Engineer: What is the starting design, and how does it sit on the target? It is an antibody Fv against a GST N-terminal domain-containing protein from a Clostridia bacterium.

Target: MLKLYGTTACPSCRRVLEFARKHNIEVEEKDISTDEQSVKEVLEIGGKRQVPLLVDESANISMYESEEIIDYLKQKYVKEDSLLD

Starting design: VH: QVQLQESGPGLVKPSETLSLTCTVSGGSIFSNGNDWGWIRQPPGKGLEWIGSIDDSENTYYNPSLKSRVTISVDTSKNQFSLKMNSMTAADTAVYYCARISSMKILLNPSTQAYWFSYWGQGTLVTVSS VL: QSALTQPPSVSGAPGQRVAISCTGSSAYIGENNKVHWYQQLPRTAPKLLIYGNDIRRSGVPDRFSGSQSGTSASLVITGLQPEDEADYFCQSTESSTRYGVFGTGTKVTVL

Modelled complex:
């Protein structure tokens, strides 16, 4: 299960979501600007009120930073054929 | 894209204090939630982590250097700094500043992986009479 | 002794495969530790190649790959190129602290 904590006003968050959509990566979006439970989760999991935060429960990790998140998604969740698109 | 640049003296006398500054451009040092660190490399030798400062200004130091190292930040200048007291010839090295990124392990949340995602170009500091 | 040990040097001809090991105790390489790799070209700063054991940094060729098993990690370069001639360092974090440690470094020579 992939979760991405973010806001609609966050360009870095949009870059991650656009990458995920392009490559058909299913990500549950958690909006910290409108959902107080998602703010609490970001603080508990990541340790700071910062976005984007990716949580990959199947890999038992969480990470910040859109550039590094995109590297991770590209290598763990993207099939080689879809990279050619 | 974040860029880092070290500045400070290239020559320090024995027993004096080294003072280096790292200027960060392409992003604010506290708005990204990253840690910032210092690494050194004696000529022809390997890399040694000196210490880091997090986005809450907590500092973390190499135990072998801790007694003489202070890392601090100046948010108004988008800079962080290294001070190292009691310099000796053994401290001659190239000093690098770096941005530190991290990854947490969900089932063991007190454990984190840290790596140096961007590096400055380095500045040689020679300790000599 | 060094917390992370690497061979001092490895070599290969252009197009060949080389592997660089990084070994340590469970305090530095294990279930809760990730290993990262840096390339240092002559007279330049280190550059991140791989983080989190096996994730390539954007812009790093796919001929570079990383892995971790037990208390050992490996960086593999396939299709070796002349520009790969450099020093390579592994790095991890001591499991109970934020103390970062670097491996002893490996010089890769392209024959």
């Amino acid at each position: 299960m992939l979760k991405l904590y973010g806001t609609t006003a966050c360009p870095s968050c949009r870059r991650v979501l656009e990458f995920a959509r392009k490559h058909n990566i299913e990500v549950e979006e958690k909006d910290i600007s409108t959902d107080e439970q998602s703010v609490k989760e970001v603080l508990e999991i990541g340790g700071k009120r910062q976005v984007p935060l990716l949580v990959d429960e199947s890999a038992n990790i969480s990470m910040y930073e859109s550039e590094e998140i995109i590297d991770y998604l590209k290598q763990k969740y993207v099939k080689e054929d879809s990279l050619l698109d | 894209q974040v860029q880092l640049q070290e500045s400070g003296p290239g020559l320090v006398k024995p027993s004096e204090t080294l003072s280096l500054t790292c200027t960060v451009s392409g992003g604010s040092i506290f708005s990204n939630g990253n840690d910032w660190g210092w690494i050194r490399q004696p000529p022809g030798k390997g890399l040694e982590w000196i210490g880091s400062i997090d986005d809450s200004e907590n500092t973390y130091y190499n135990p072998s250097l801790k007694s003489r190292v202070t890392i601090s930040v100046d948010t108004s200048k988008n800079q962080f700094s290294l001070k190292m007291n009691s310099m000796t010839a053994a401290d001659t090295a190239v000093y690098y500043c770096a941005r530190i990124s991290s990854m947490k392990i969900l089932l063991n949340p007190s454990t984190q992986a840290y790596w140096f995602s961007y590096w400055g170009q380095g500045t040689l500091v020679t300790v000599s009479s | 002794q060094s917390a992370l040990t690497q061979p001092p040097s490895v070599s290969g001809a252009p197009g060949q495969r080389v592997a660089i090991s990084c070994t340590g105790s469970s305090a530095y390489i294990g279930e809760n530790n990730k290993v990262h790799w840096y390339q240092q070209l002559p007279r330049t700063a280190p550059k991140l190649l791989i983080y989190g054991n096996d994730i390539r940094r954007s812009g790093v060729p796919d001929r570079f790959s990383g892995s971790q098993s037990g208390t050992s990690a490996s960086l593999v370069i396939t299709g070796l190129q002349p520009e790969d001639e450099a020093d390579y360092f592994c790095q991890s974090t001591e499991s109970s602290t934020r103390y970062g440690v670097f491996g002893t470094g490996t010089k890769v020579t392209v024959l």

Analyst: Every structure and outcome here is a model's prediction, with nothing measured in a lab. Numbering runs sequentially along the heavy chain (HC) and light chain (LC).

HC CDR-H3 lies along target N60 to M63, making backbone hydrogen bonds, while HC M103 and L106 supply nonpolar contact. HC R99 forms salt bridges with target E65 and E68, and CDR-H1 and CDR-H2 reach around target K48. LC Y51 and CDR-L2 cover the target helix from E68 to K76.

Engineer: What happens in the opening round, with HC M103Y and K104Y?

Analyst: Predicted affinity decreases sharply. In the parent, HC M103 rests against target I61 and M63, while HC K104 lies on target G46 and pairs backbones with S62. The variant has no reliable placement. Adjacent aromatic rings may crowd this stretch, but neither replacement can be blamed alone.

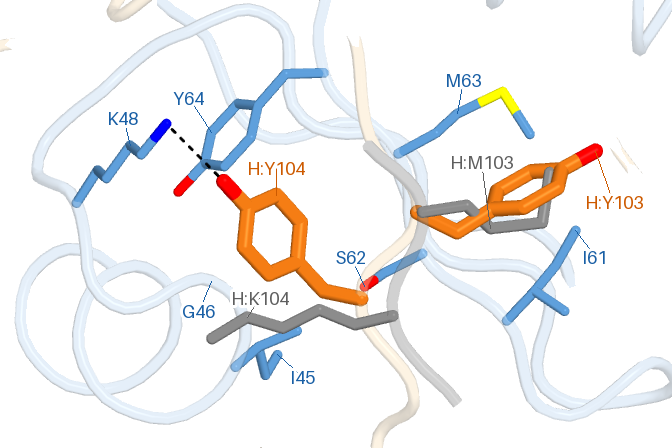
HC M103Y and K104Y near target G46, I61, S62 and M63, with old side chains gray, new ones orange and target residues blue. Dashes in these pictures mark polar contacts in a single prediction; the text goes by what most predictions agree on, which may be fewer bonds.

Engineer: And HC L107F with LC Y51G?

Analyst: Predicted binding is about level, so the parent stays. HC F107 only grazes target N60, losing the leucine's backbone hydrogen bond, and LC G51 gives up the tyrosine's contacts with target E68 and D71. New contacts elsewhere, including a hydrogen bond from HC K104 to the target I45 backbone, may compensate.

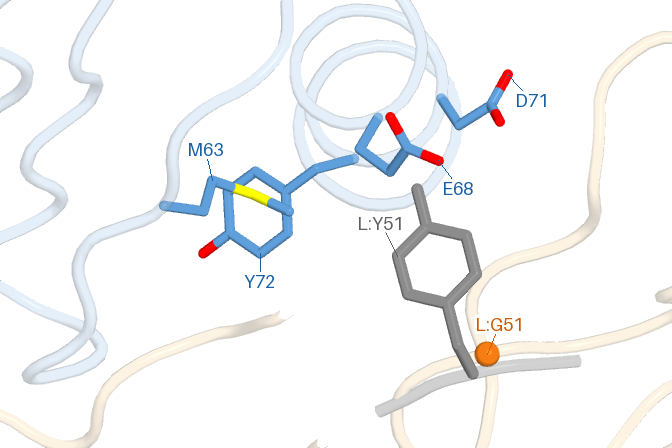
LC Y51G with target M63, E68, D71 and Y72.

Engineer: What about HC S117P?

Analyst: It performs much the same in silico and is not kept. Serine and proline both just brush target E68, so there is little contact to lose.

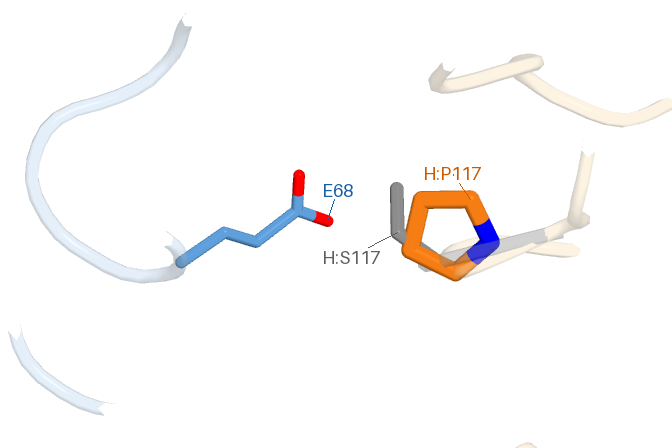
HC S117P beside target E68.

Engineer: How does LC I55Q fare?

Analyst: It is a far poorer predicted binder. LC I55 sits against target D71 and Y72, and with glutamine the complex cannot be modelled with confidence. A polar amide probably substitutes badly for a branched hydrocarbon against the Y72 ring.

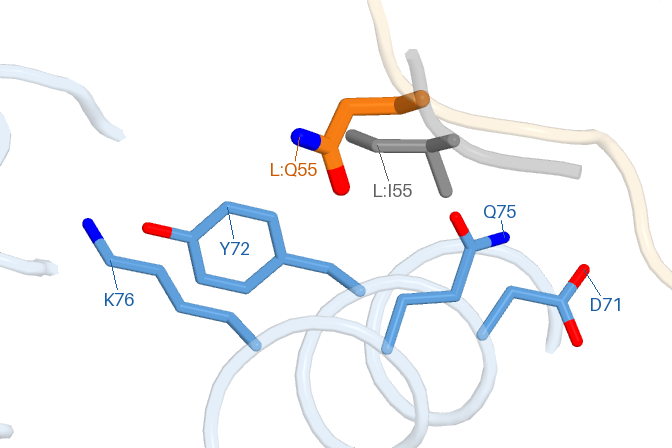
LC I55Q with target D71, Y72, Q75 and K76.

Engineer: What do HC K104R and I105M do together?

Analyst: They are predicted to strengthen binding, and this design becomes the parent. HC R104 keeps the lysine's contacts with target G46 and S62 and adds a hydrogen bond to the G46 backbone; guanidinium is a good donor for exposed carbonyls. HC M105 settles against target I61, which isoleucine hardly reached. Either or both could account for the gain.

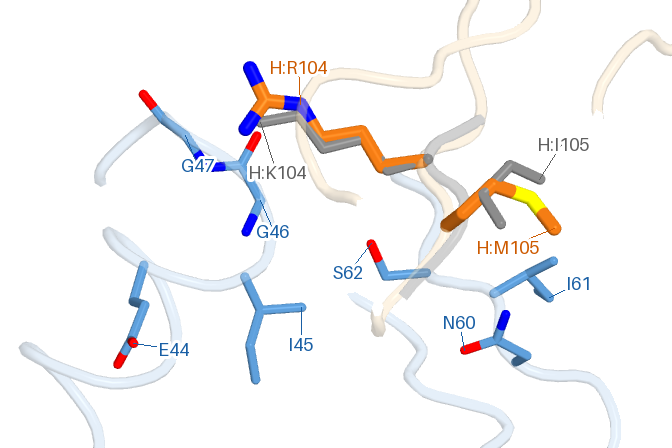
HC K104R and I105M with target G46, N60, I61 and S62.

Engineer: Suppose the replacements are HC L107Y and LC R56K.

Analyst: Predicted affinity hardly moves, and neither is retained. HC Y107 still touches target N60 but loses the backbone hydrogen bond. LC K56, like the arginine in this parent, only skims target D71 and Q75.

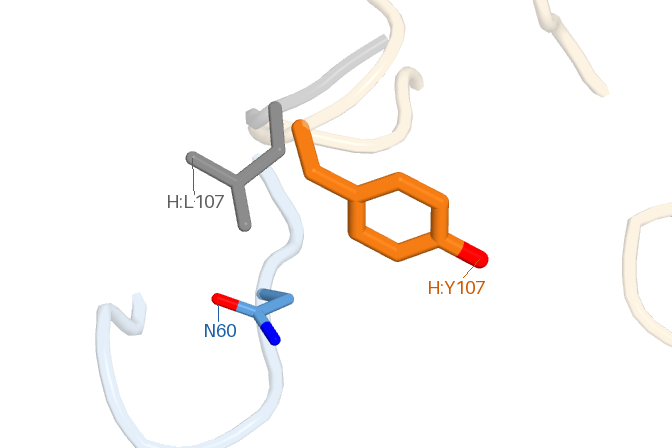
HC L107Y beside target N60.

Engineer: What comes of HC R99T, S102Q and L107K?

Analyst: The combination outperforms the parent in silico, and all three carry forward. HC T99 gives up the arginine's salt bridges to target E65 and E68, but HC S117 now hydrogen-bonds to E68 and LC R57 moves against it. HC Q102 reaches the target G46 backbone, where serine only brushed M63 and Y64, and HC R104 switches its hydrogen bond to the target I45 backbone. HC K107 holds target N60 as leucine did. The credit cannot be divided, but those salt bridges appear dispensable here.

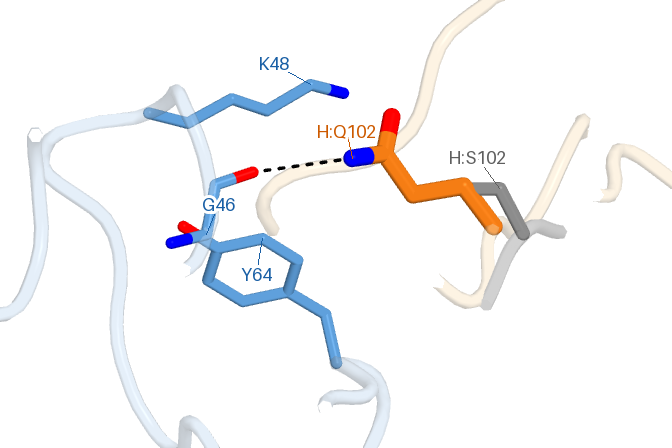
HC S102Q with target G46, K48 and Y64.

Engineer: Does HC N34H change anything?

Analyst: Predicted binding holds steady, so asparagine stays. Histidine preserves the hydrogen bond to target E65 and adds some contact with it, to no evident benefit.

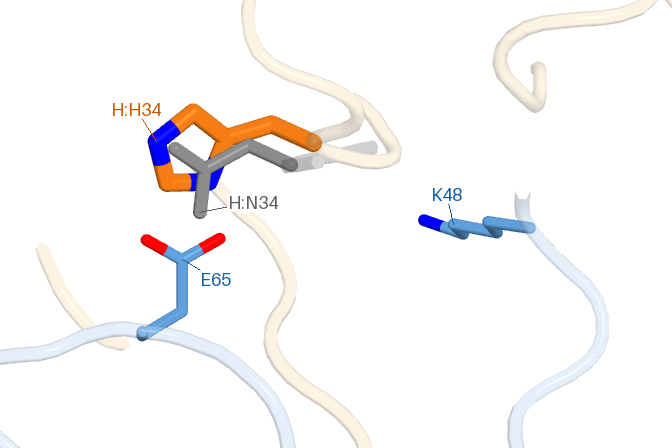
HC N34H with target K48 and E65.

Engineer: How about HC Q102L and M103W with LC I55M?

Analyst: That set is predicted to impair binding and is dropped. HC L102 cannot make the glutamine's hydrogen bond to target G46 and finds no lasting partner. HC W103 extends beyond target I61 and M63 to Y72, while LC M55 keeps Y72 but trades D71 for Q75 and K76. HC W115 also loses its hydrogen bond to target E68. The larger ring may disturb its neighbors, though no replacement is isolated.

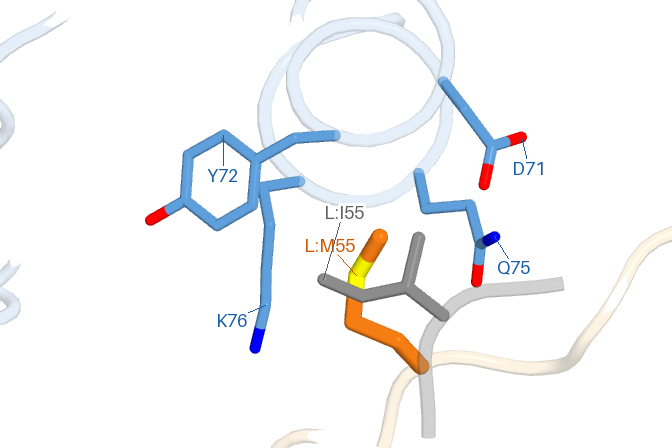
LC I55M with target D71, Y72, Q75 and K76.

Engineer: And HC Q102M by itself?

Analyst: Predicted affinity is essentially unchanged, and the parent stands. Methionine exchanges the hydrogen bond to target G46 for contact along K48 and Y64. That bond seems replaceable, at least by a long side chain that finds other contacts.

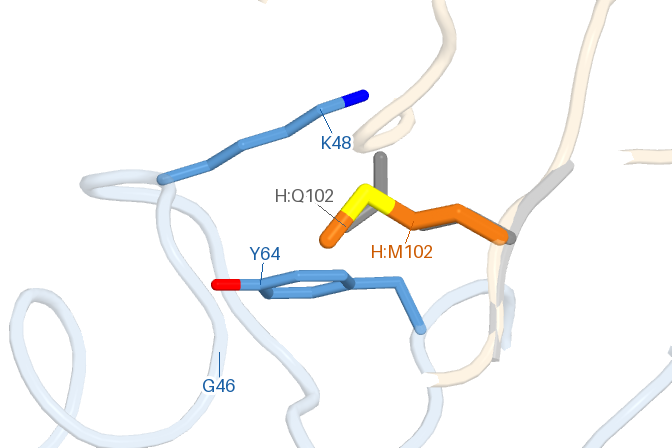
HC Q102M with target G46, K48 and Y64.

Engineer: What follows from LC Y51S, D54E and R56Y?

Analyst: The design underperforms badly in silico. LC S51 loses the tyrosine's contacts with target M63, E68 and D71. LC E54 keeps the salt bridge to target K76, and LC Y56 leans on Q75 without the earlier backbone hydrogen bond. LC I55, R57 and S58 also lose contacts with the target helix, suggesting the loop loosens. Since LC Y51G was tolerated in another setting, losing that ring is not a sufficient explanation.

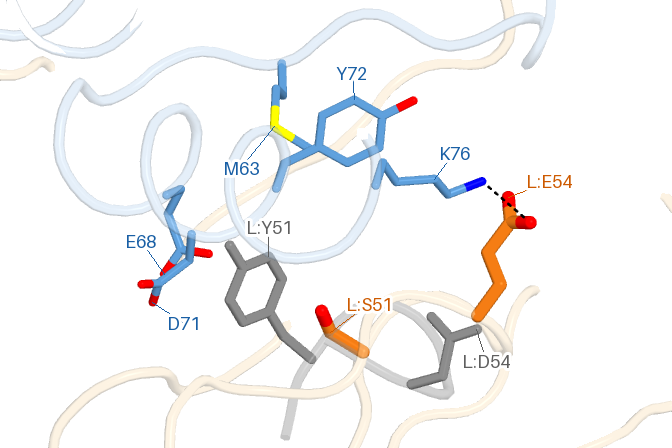
LC Y51S and D54E with target M63, E68, D71, Y72 and K76.

Engineer: Where does HC W36L lead?

Analyst: Predicted affinity increases, making this the parent. Neither tryptophan nor leucine has a persistent target contact. However, HC N32 now engages target E65 through both backbone and side chain, while HC D55 loses contact with target K48 and HC Y118 its hydrogen bond to E67. The smaller residue may let CDR-H1 settle differently, an indirect effect.

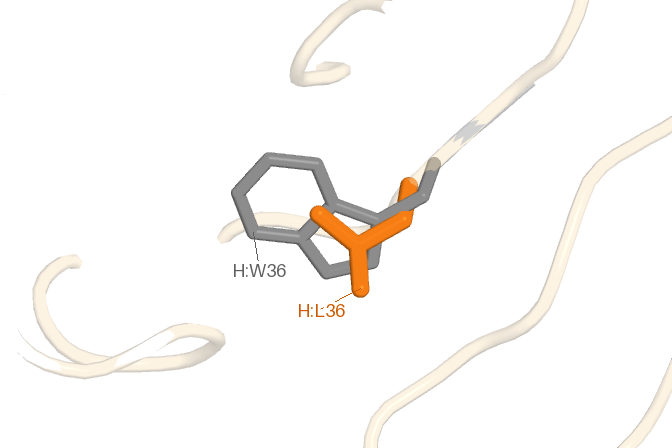
HC W36L, with no target residue near enough to draw.

Engineer: What of HC T99R, R104L and S117A?

Analyst: They are predicted to weaken binding greatly. HC R99 regains a salt bridge to target E65, but HC N32 loses hydrogen bonds to E65 and S66. HC L104 keeps the backbone pairing with target S62 while losing I45 and G46, and HC A117 has no hydroxyl for target E68. The restored salt bridge does not appear to offset these losses, whichever matters most.

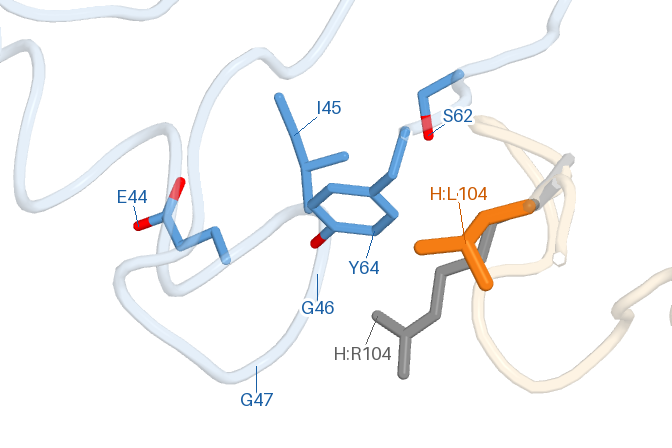
HC R104L with target I45, G46, S62 and Y64.

Engineer: How do HC N34A and M103L compare with the parent?

Analyst: They are a comparable predicted binder and are not adopted. HC N34 only grazes target K48 in this parent, as does alanine. HC L103 covers target I61 and M63 as methionine does, consistent with a site suited to a medium-sized nonpolar side chain.

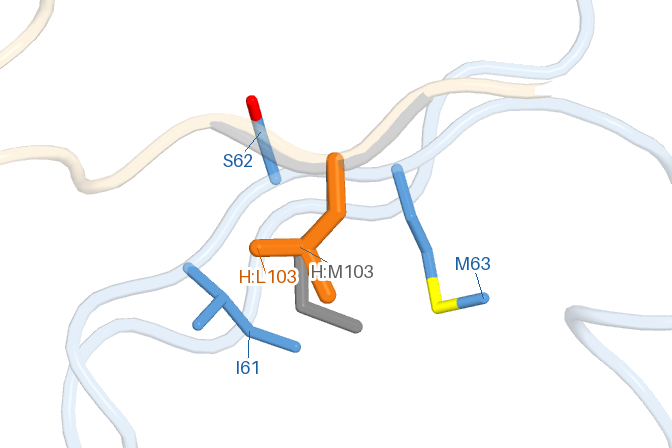
HC M103L with target I61, S62 and M63.

Engineer: What is the effect of HC G33I?

Analyst: It makes a poorer predicted binder. The glycine's backbone hydrogen bond to target K48 disappears, and HC N32 lets go of target E65, although HC N34 gains a hydrogen bond to Q50. Glycine probably permits a loop shape that branched isoleucine resists.

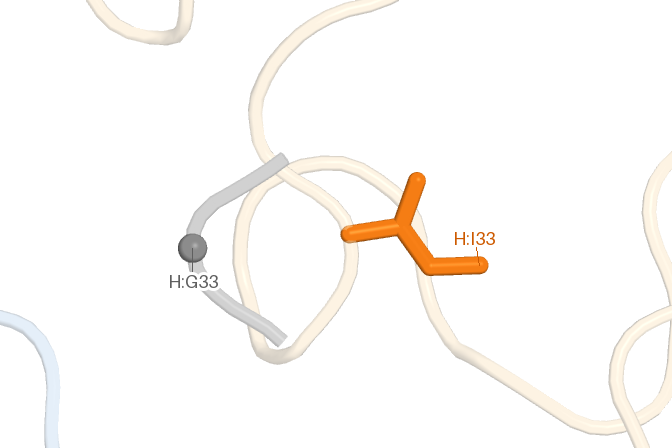
HC G33I, with the old binder laid onto the new pose and no target residue near enough to draw.

Engineer: And HC K107L?

Analyst: It makes no appreciable difference to predicted binding, so lysine remains. Both residues touch target N60 and hydrogen-bond to it through their backbone, suggesting the charge matters little.

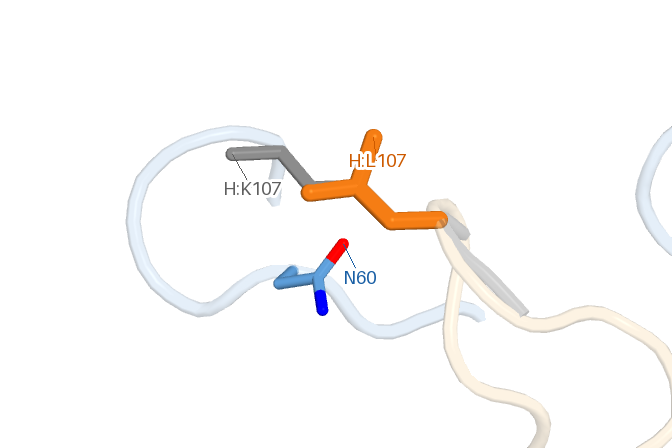
HC K107L beside target N60.

Engineer: What happens with HC L106E and S117I plus LC S58G?

Analyst: Predicted affinity decreases steeply. HC E106 keeps its backbone pairing with target N60 but loses the leucine's contacts with V55, E57 and I61. A carboxylate is plausibly ill-suited to a nonpolar patch bordered by an acid. HC I117 touches target E68 without the serine's hydrogen bond, LC G58 keeps the backbone bond to target D71, and HC N32 loses hydrogen bonds to target E65 and S66. The individual costs cannot be separated.

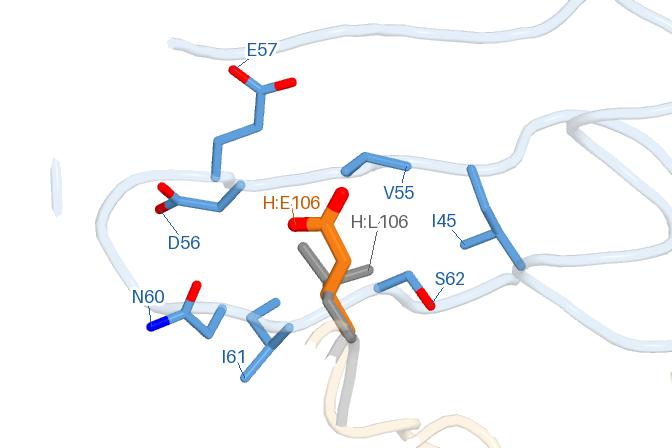
HC L106E with target V55, E57, N60 and I61.

Engineer: Which design is best overall?

Analyst: The parent established by HC W36L, which also carries HC R99T, S102Q, K104R, I105M and L107K, with the LC unchanged. It is a far better predicted binder than the start, and its interface is confidently modelled.

Final design: VH: QVQLQESGPGLVKPSETLSLTCTVSGGSIFSNGNDLGWIRQPPGKGLEWIGSIDDSENTYYNPSLKSRVTISVDTSKNQFSLKMNSMTAADTAVYYCATISQMRMLKNPSTQAYWFSYWGQGTLVTVSS VL: QSALTQPPSVSGAPGQRVAISCTGSSAYIGENNKVHWYQQLPRTAPKLLIYGNDIRRSGVPDRFSGSQSGTSASLVITGLQPEDEADYFCQSTESSTRYGVFGTGTKVTVL

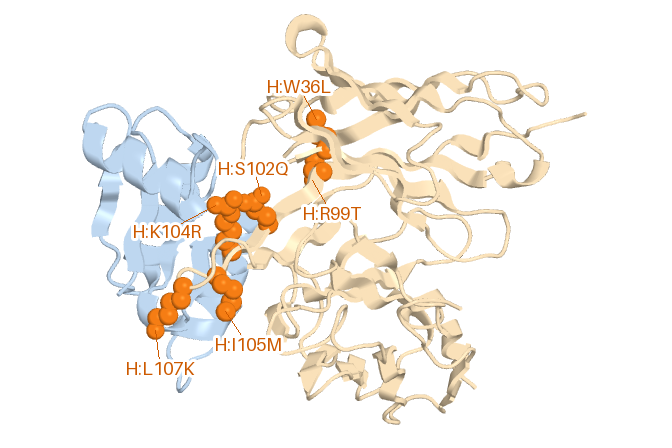
The whole final complex, with the target pale blue, the binder pale orange and side chains that differ from the start as orange spheres.

Engineer: So what does this target want from a binder?

Analyst: The predictions favor a CDR-H3 that pairs backbones with target N60, S62 and Y64, with methionine or leucine at HC 103 and leucine at HC 106 covering target V55, I61 and M63. They favor a long hydrogen-bond donor such as HC R104 near the target I45 and G46 backbone, although its gain came with HC I105M. HC 102 accepts glutamine or methionine, and HC 107 is permissive.

In CDR-H1, they favor glycine at HC 33 and leucine over tryptophan at HC 36, with HC N32 bonding to target E65 and S66. Along the target helix, HC S101, W115 and S117 donate hydrogen bonds to E68, LC R57 pairs with E68 and D71, LC D54 pairs with K76, and nonpolar LC I55 rests on Y72.

The clearest things to avoid are glutamine at LC 55 and isoleucine at HC 33, each unfavorable alone. Aromatics at HC 103, tyrosine or leucine at HC 104, an acid at HC 106, and replacing LC 51, 54 and 56 together are also suspect, though that evidence comes only from combined replacements.